Biochemist: What are we starting from?

Structural biologist: A nanobody against glycoprotein 24A from Dictyostelium discoideum. All structures and binding outcomes here are computed predictions, not measurements. Numbering runs sequentially along each chain, without antibody conventions.

The target: MVDLKITLVNEDGESTISGKGHPLPAPLIFPPIYIFRFTQYQTEGKLWDKNEFQIKSGKIEFDGEEYDIPESKGTWSKDDEENAIDVNLHLFRPPEKFFPKN

The starting nanobody: QVQLQESGGGLVQAGGSLRLSCAASGTIFRIILMGWYRQAPGKEREFVATIFNNGLAFYADSVKGRFTISRDNAKNTVYLQMNSLKPEDTAVYYCAVLVLIRGDNPRLKDYWGQGTQVTVSS

The predicted pose of the binder on its target:
């Protein structure tokens, strides 16, 4: 079952990760970092070959809604203990309509 | 629970250098970020630098080129090398970590150290 999909575009083309996902809002005092944890995931594209990447544009599909990702930077890491991936987006100037801050 | 202990603060003349250390201990969860924040008297706490578990680092504009953050994952320790110090860098420096709580409903939790004083004299 896929309930979260992130599409990222960089110099190498389009890449995606999809699966059972958990948007994890960062505490207010840290920089505006958006963390998405995926389990039962599938990845496509070359972006995932690197641990850090530039993002020209992208899209988040979650809970029937779609959110644009502006030009930004990101990282990812594998959690082998739970066989999960954490995708971290560093959005210095997030768009006005973006993932709700909790 | 996670406990953080900062060290390496002190008094230094402008243009000098200091290296701060912060060791995390206790029940260690998955640490996503480690970082440094500072608070000068009469001001709000401000971001200085953070480093992800993969080594990617971010800095406040006011410290770029002068400060370097690094981490030793085996020791759960983060460092802040502060060069070309200015009187404006005078503050209490706090170590912070952002941990991921695993499970069906994963969440983030932050932990903070007690702070270490850095004083830069002219």
């Amino acid at each position: 079952m896929v309930d979260l999909k992130i599409t990222l575009v960089n110099e190498d083309g389009e890449s995606t990760i999809s699966g059972k996902g958990h948007p994890l809002p960062a505490p207010l005092i840290f920089p505006p970092i958006y963390i998405f944890r995926f389990t039962q995931y599938q990845t496509e594209g070359k972006l995932w070959d690197k641990n850090e990447f530039q993002i020209k544009s992208g899209k988040i599909e979650f809970d029937g809604e779609e959110y644009d990702i502006p030009e930004s930077k990101g990282t990812w890491s594998k959690d082998d203990e739970e066989n999960a991936i954490d995708v971290n987006l560093h959005l210095f100037r997030p768009p006005e309509k973006f993932f709700p801050k909790n | 629970q996670v406990q953080l202990q900062e060290s390496g603060g002190g008094l230094v003349q402008a243009g000098g250098s200091l290296r701060l250390s912060c060791a995390a201990s206790g029940t260690i969860f998955r640490i996503i970020l480690m970082g440094w924040y500072r608070q000068a008297p009469g001001k709000e706490r401000e971001f200085v630098a953070t480093i992800f578990n993969n080594g990617l680092a971010f800095y406040a504009d006011s410290v770029k080129g002068r400060f370097t953050i690094s981490r030793d994952n085996a020791k759960n320790t983060v460092y802040l090398q502060m060069n070309s110090l200015k009187p404006e860098d005078t503050a209490v420096y706090y170590c912070a970590v952002l941990v991921l709580i695993r499970g069906d409903n994963p969440r983030l939790k932050d932990y903070w150290g007690q702070g270490t004083q850095v004083t830069v004299s002219s």

Biochemist: How does it sit?

Structural biologist: Framework residues Tyr37, Phe47 and Trp112 meet a hydrophobic target loop at Ile29, Phe30 and Pro31. CDR2 lies against target strands bearing Thr75, Asn88 and His90. CDR3 covers target Leu24, Pro27 and Ile35, while its Arg102 and CDR1's Arg30 reach an acidic patch around target Asp79. This design is our first reference, and only an improvement replaces it.

Biochemist: With Val97Ile + Leu108Tyr in CDR3, would you predict a stronger or weaker binder?

Structural biologist: Far weaker, with no dependable pose predicted. Val97 has no lasting target contact, whereas Leu108 rests on target Leu24 and Ile35. Tyrosine may be too bulky there, though either edit could be responsible.

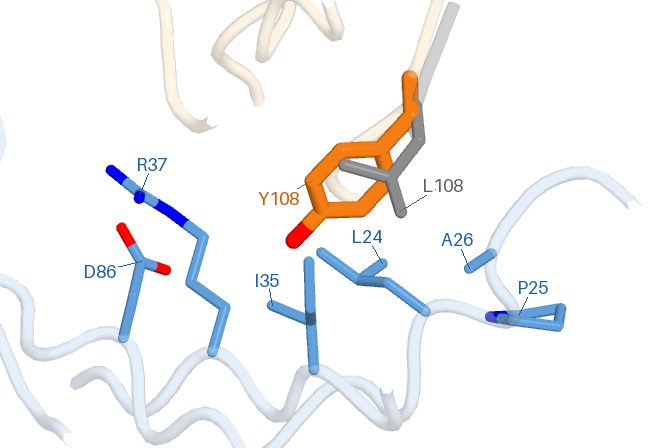
Leu108Tyr overlaid on the earlier pose near target Leu24 and Ile35, with the old side chain gray, the new one orange and target residues blue. These views use one predicted model apiece and draw its polar contacts as dashes; the text goes by what most predictions agree on, which may be fewer bonds.

Biochemist: Is Phe58Asn + Leu108Asp an upgrade?

Structural biologist: No, a large predicted downgrade, and the pose is uncertain. CDR2 gives up the ring that lies on target His90, and position 108 brings a charge to a hydrophobic patch. Burying aspartate is usually costly, but the effects aren't separated.

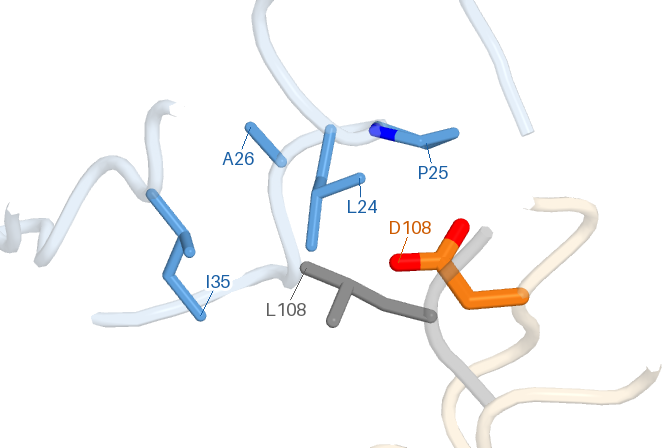
Leu108Asp near target Leu24, Pro25 and Ile35.

Biochemist: Is the Phe52Lys variant going to bind worse?

Structural biologist: Yes, far worse in the prediction, which finds no convincing placement. Phe52 in CDR2 sits against target Ile33 and Asn88. A flexible, charged chain presumably cannot replace that flat, nonpolar surface.

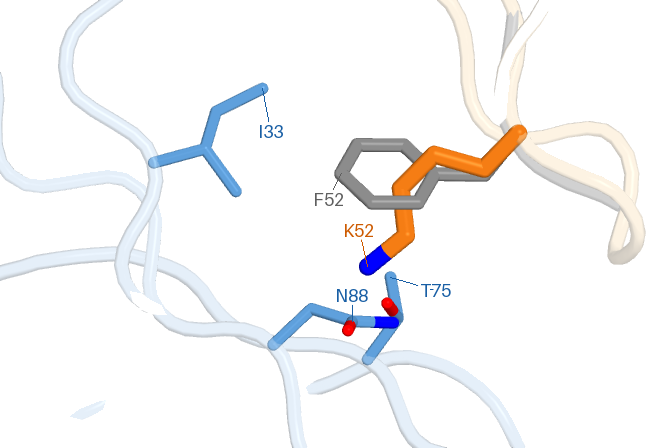
Phe52Lys overlaid on the earlier pose near target Ile33, Thr75 and Asn88.

Biochemist: Weaker or stronger: the binder with Thr50Arg + Asp110Val?

Structural biologist: Stronger, as modelled, so both edits enter the reference. In CDR2, Thr50 rests on target Phe30; arginine instead hydrogen-bonds to the target's Pro31 backbone and lies along Pro31 and Ile33. In CDR3, valine keeps aspartate's contact with target Pro27 and adds Ile29, while Leu108 also reaches Pro27. Both plausibly suit this loop, whose side chains are nonpolar but whose backbone accepts hydrogen bonds.

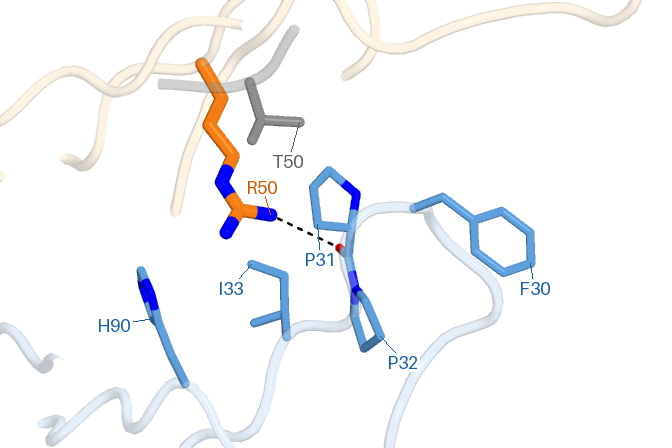
Thr50Arg beside target Phe30, Pro31 and Ile33.

Biochemist: Leu98Asp + Pro106Tyr would impair recognition of the target. True?

Structural biologist: True, severely in the prediction, leaving no reliable pose. These CDR3 residues normally meet the target at Pro27 and Ile33 for Leu98, and His22 for Pro106. Adding charge to a greasy contact or losing proline's rigidity could each explain it.

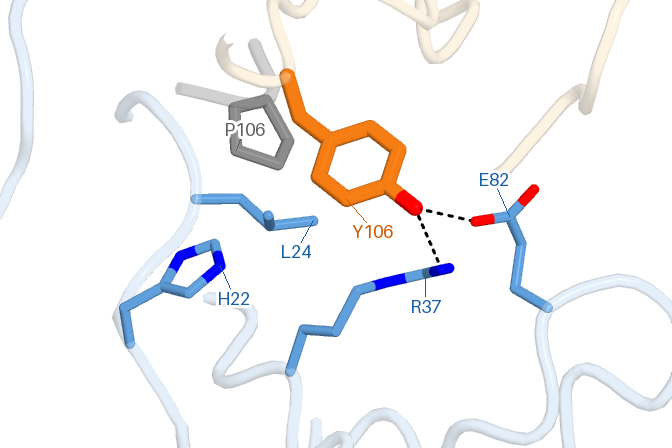
Pro106Tyr near target His22, Leu24 and Arg37.

Biochemist: Is Phe52Leu worth pursuing for binding?

Structural biologist: No, it is predicted to bind worse. Leucine touches target Thr75 in place of Ile33 and Asn88, and a new salt bridge from binder Arg30 to target Glu81 doesn't compensate. Hydrophobicity alone seems insufficient; the ring's shape probably matters.

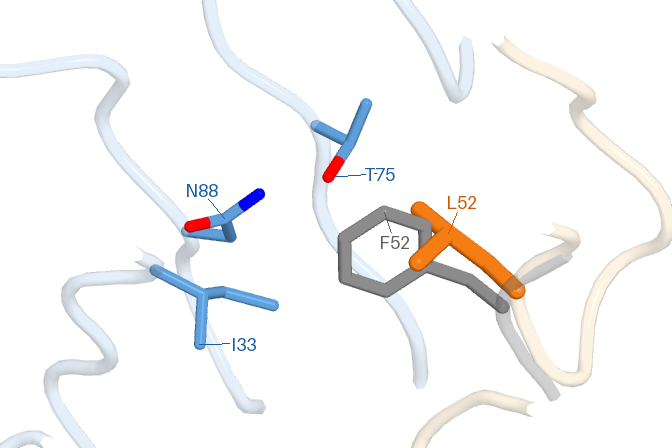
Phe52Leu among target Ile33, Thr75 and Asn88.

Biochemist: Would you call Arg30Leu + Arg107Asn stronger or weaker?

Structural biologist: Neither; predicted binding is comparable, and the reference stays. Leu30 still touches target Asp79, shedding the salt bridges to Asp79 and Asp86 along with a like-charge approach to target Arg37. Those changes may cancel. In CDR3, Asn107 only grazes target Pro25, where arginine has no stable contact.

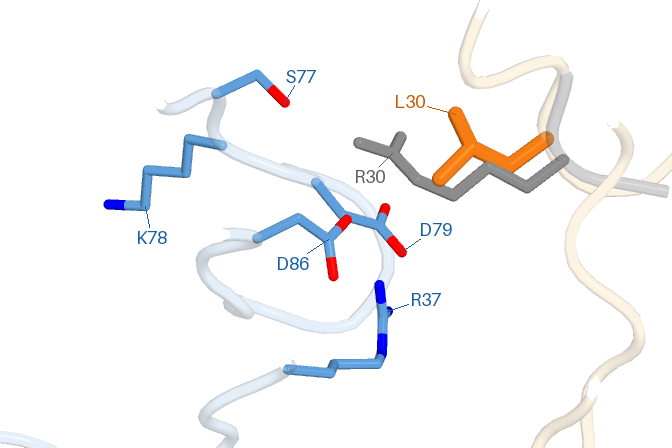
Arg30Leu near target Arg37, Asp79 and Asp86.

Biochemist: Is Leu108Phe an upgrade?

Structural biologist: No, a steep computed downgrade. The ring keeps leucine's contacts with target Leu24, Pro27 and Ile35 and adds Pro25, so contacts alone don't explain it. With the tyrosine and aspartate variants, it suggests this spot needs leucine's size and shape as well as its greasiness.

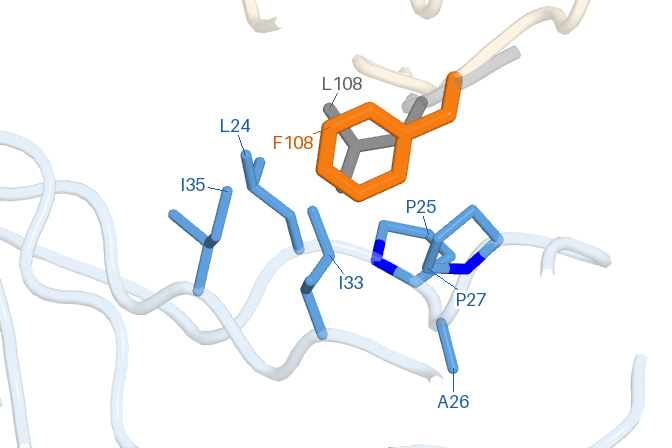
Leu108Phe among target Leu24, Pro25, Pro27 and Ile35.

Biochemist: Will Ile32Lys + Phe52Tyr bind worse?

Structural biologist: Yes, worse is the prediction. In CDR1, Ile32 only brushes target Ile35 and Asp86; lysine contacts both and forms a salt bridge with Asp86, but approaches the positive target Arg37. Tyr52 hydrogen-bonds to target His90 and leaves Ile33. Binder Tyr37 also loses target Ile29 and Phe30, so the polar gains may come at the expense of hydrophobic packing.

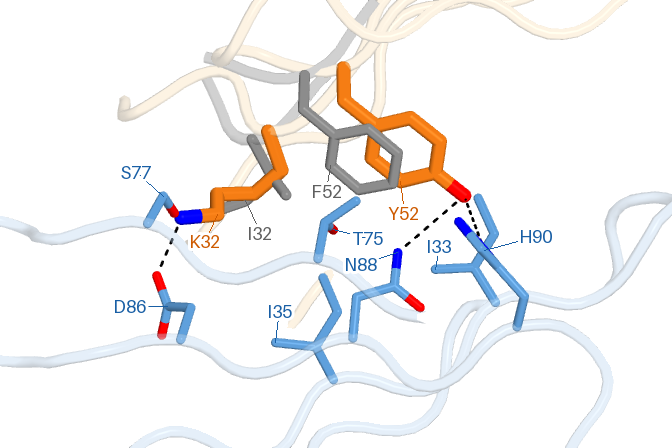
Ile32Lys and Phe52Tyr near target Ile33, Ile35, Asp86, Asn88 and His90.

Biochemist: Weaker or stronger with Arg30Tyr?

Structural biologist: Predicted stronger, and it becomes the reference. Tyrosine stays against target Asp79 without arginine's salt bridges or its repulsion from target Arg37, and binder Asn54 gains a hydrogen bond to target Thr75. Since the leucine variant merely holds level, the ring may contribute something beyond removing charge.

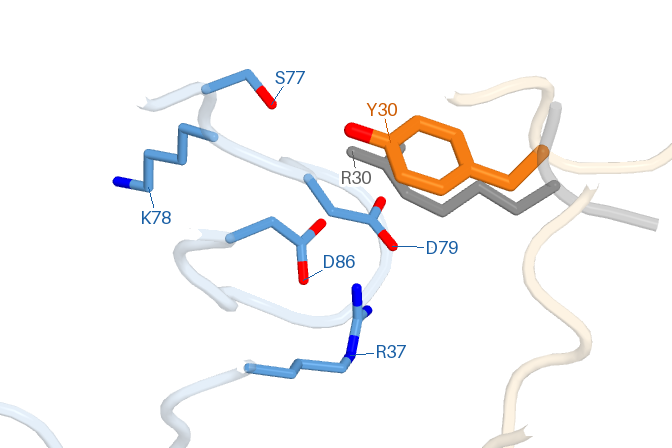
Arg30Tyr near target Arg37, Asp79 and Asp86.

Biochemist: Leu100Phe would impair recognition. True?

Structural biologist: True, according to the prediction. Either side chain meets target Leu24 and Arg37, but with phenylalanine, binder Pro106 loses target His22 and Leu24, and Gly103 loses its backbone hydrogen bond to target Glu82. Binder Arg102 pairs with Glu82 instead. The larger ring seems to displace CDR3's tip.

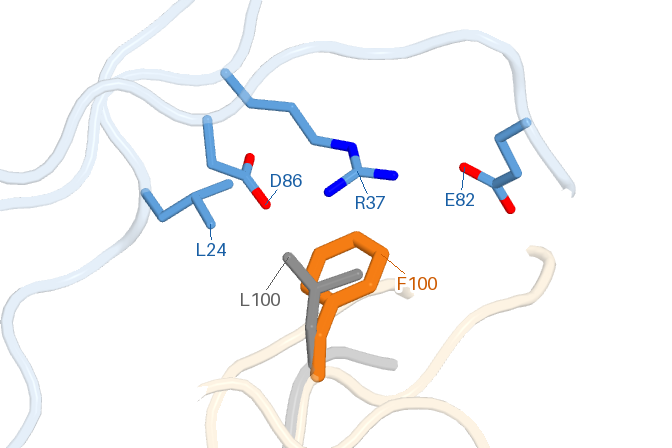
Leu100Phe near target Leu24, Arg37 and Glu82.

Biochemist: Is Tyr30Lys worth pursuing?

Structural biologist: No, its predicted binding is far worse, despite salt bridges to target Asp79 and Glu81. Binder Arg102 trades target Asp79 for Glu82, and Asn54 loses its bond to target Thr75. A positive residue at 30 may compete with Arg102 for the acidic patch.

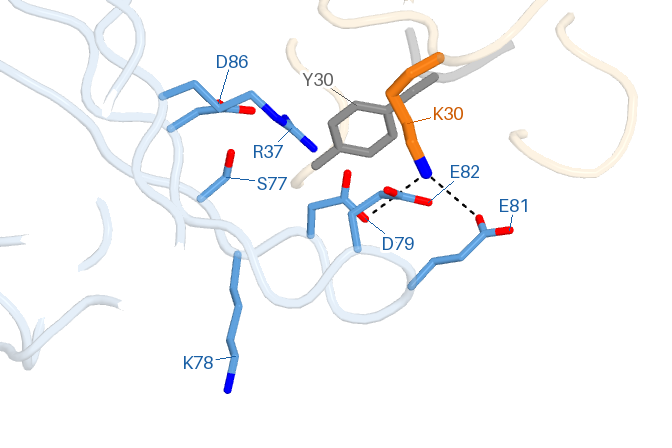
Tyr30Lys near target Asp79, Glu81 and Glu82.

Biochemist: Would Phe58Leu + Pro106Gln make a stronger or weaker binder?

Structural biologist: Weaker, as computed. Leu58 retains target His90. Gln106 replaces proline's packing on target His22, Leu24 and Arg37 with hydrogen bonds to Arg37 and Glu82. CDR3 gains contacts with target Pro25 but loses the Gly103 bond to Glu82. That rearrangement points toward the proline edit, though this round cannot isolate it.

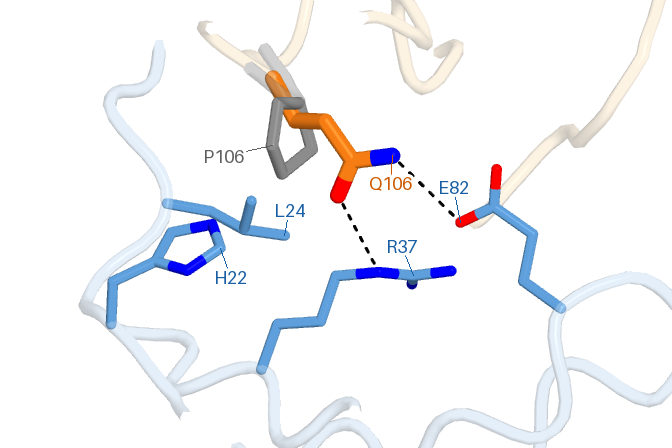
Pro106Gln among target His22, Leu24, Arg37 and Glu82.

Biochemist: Is Gly103Asp an upgrade?

Structural biologist: No, a predicted downgrade. Glycine's backbone bond to target Glu82 disappears, aspartate finds no lasting partner, and binder Pro106 loses its packing. The turn may need glycine's flexibility, and an acid near Glu82 is probably unwelcome.

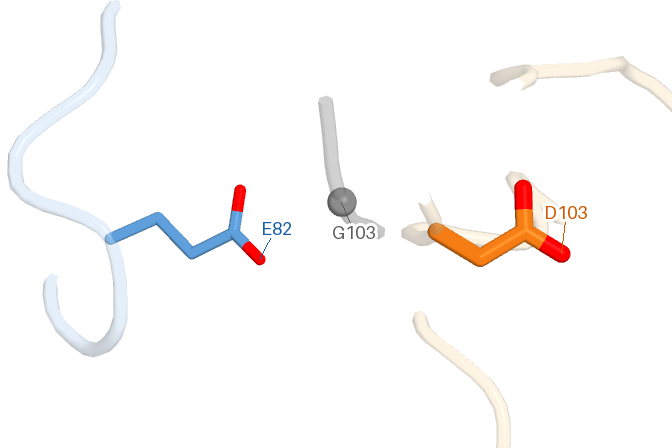
Gly103Asp near target Glu82.

Biochemist: Is Phe58Tyr going to bind worse?

Structural biologist: No, about equally in the prediction, so it isn't kept. Packing on target His90 gives way to a hydrogen bond with target Glu52, apparently an even exchange.

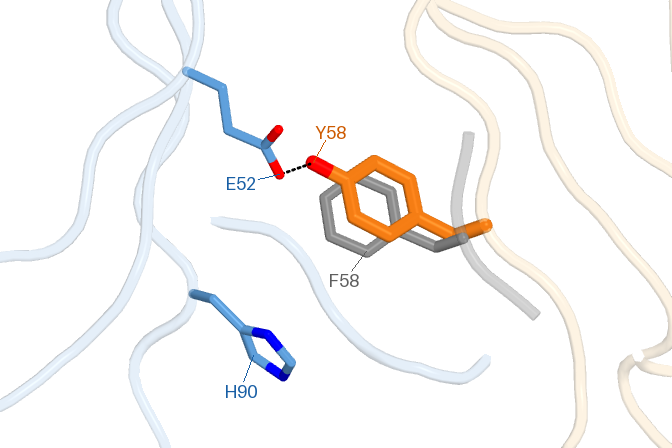
Phe58Tyr near target Glu52 and His90.

Biochemist: Weaker or stronger with Arg50Thr + Asn53Ser?

Structural biologist: Much weaker, by prediction. In the reference, Arg50 hydrogen-bonds to the target backbone at Phe30 and Pro31, and Asn53 to target Ser77. The shorter replacements only skim target Phe30 and Ser77, respectively. Reach seems important in CDR2, though I can't divide the loss between them.

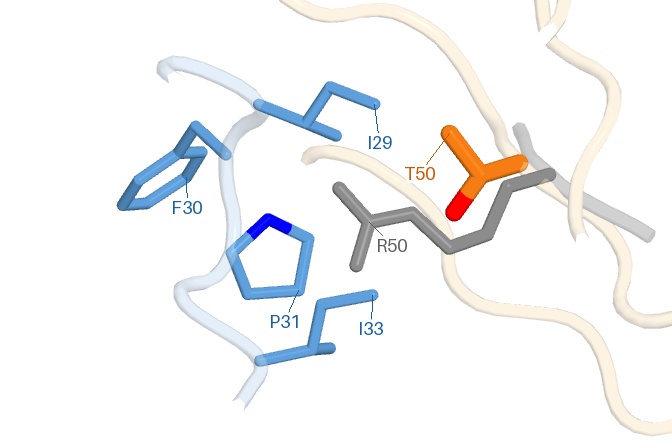
Arg50Thr near target Phe30, Pro31 and Ile33.

Biochemist: Phe58Met would impair recognition. True?

Structural biologist: Not true; predicted recognition holds steady, and the reference stands. Methionine lies against target His90 as phenylalanine does, suggesting this contact doesn't require a ring.

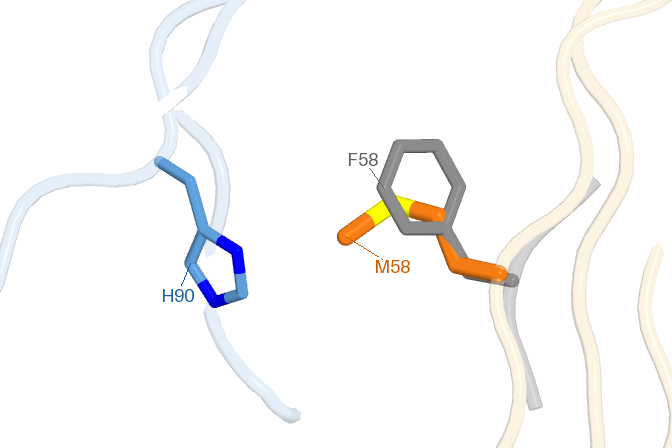
Phe58Met beside target His90.

Biochemist: Is Phe52Pro + Phe58Leu worth pursuing?

Structural biologist: No, it is expected to bind far worse. Proline scarcely reaches target Thr75 and Asn88, which Phe52 now covers, and Leu58 shifts from target His90 to Pro31. Binder Phe47 and Arg50 lose contacts with target Phe30, and Asn54 its bond to Thr75. Given the other results at 52, proline is the likelier cause.

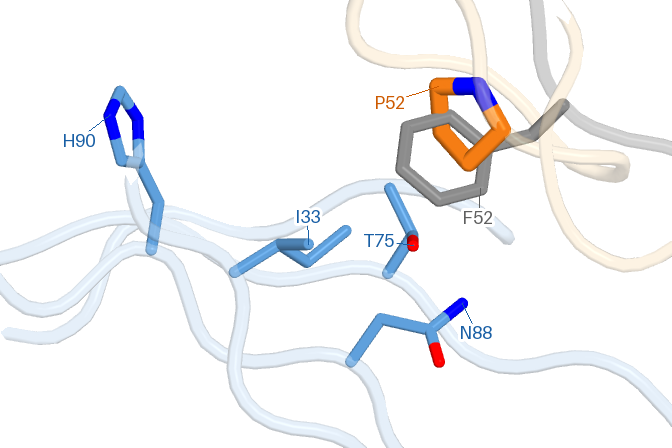
Phe52Pro near target Ile33, Thr75 and Asn88.

Biochemist: With Leu56Val + Phe58Tyr, would you predict a stronger or weaker binder?

Structural biologist: Stronger, and both edits are kept. In CDR2, valine retains leucine's contacts with target Glu52 and Thr75 and adds Asn51. Tyr58 holds target His90, adds Lys73 and hydrogen-bonds to the Gly74 backbone. Phe58Tyr alone is neutral, so the smaller valine may help directly or let tyrosine settle differently.

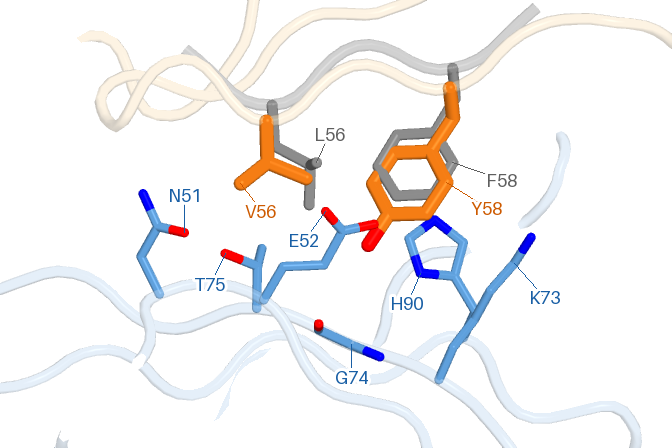
Leu56Val and Phe58Tyr among target Asn51, Glu52, Lys73, Gly74, Thr75 and His90.

Biochemist: Which design is best overall?

Structural biologist: That one, carrying Arg30Tyr + Thr50Arg + Leu56Val + Phe58Tyr + Asp110Val. It is predicted to bind far better than the start, with a confidently modelled interface.

Its sequence: QVQLQESGGGLVQAGGSLRLSCAASGTIFYIILMGWYRQAPGKEREFVARIFNNGVAYYADSVKGRFTISRDNAKNTVYLQMNSLKPEDTAVYYCAVLVLIRGDNPRLKVYWGQGTQVTVSS

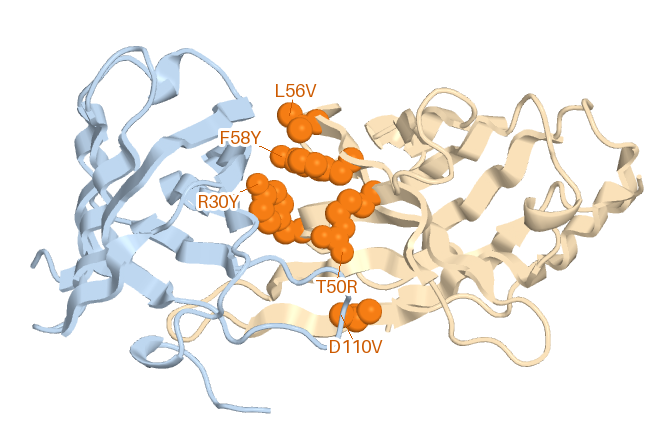
The final complex, with the target pale blue, the binder pale orange and side chains that differ from the start as orange spheres.

Biochemist: So what does this target want from a binder?

Structural biologist: The predictions favor nonpolar cover for its Leu24 to Ile35 stretch, from binder Tyr37, Phe47, Leu98, Leu100, Leu108 and Val110, with Arg50 reaching the loop's backbone. Against its strands, they favor phenylalanine at binder position 52, hydrogen-bonding asparagines at 53 and 54, and Val56 paired with Tyr58. Near its acidic patch, they favor neutral Tyr30 and an intact CDR3 tip of Arg102, Gly103 and Pro106. Several of these preferences rest on paired edits or on contacts alone.

They disfavor swapping Leu100 or Leu108 for aromatics, replacing Phe52, putting positive charge at binder position 30 and bringing aspartate to the hydrophobic contacts. An extra salt bridge or hydrogen bond is no guarantee of a predicted gain, especially when neighboring residues lose their fit.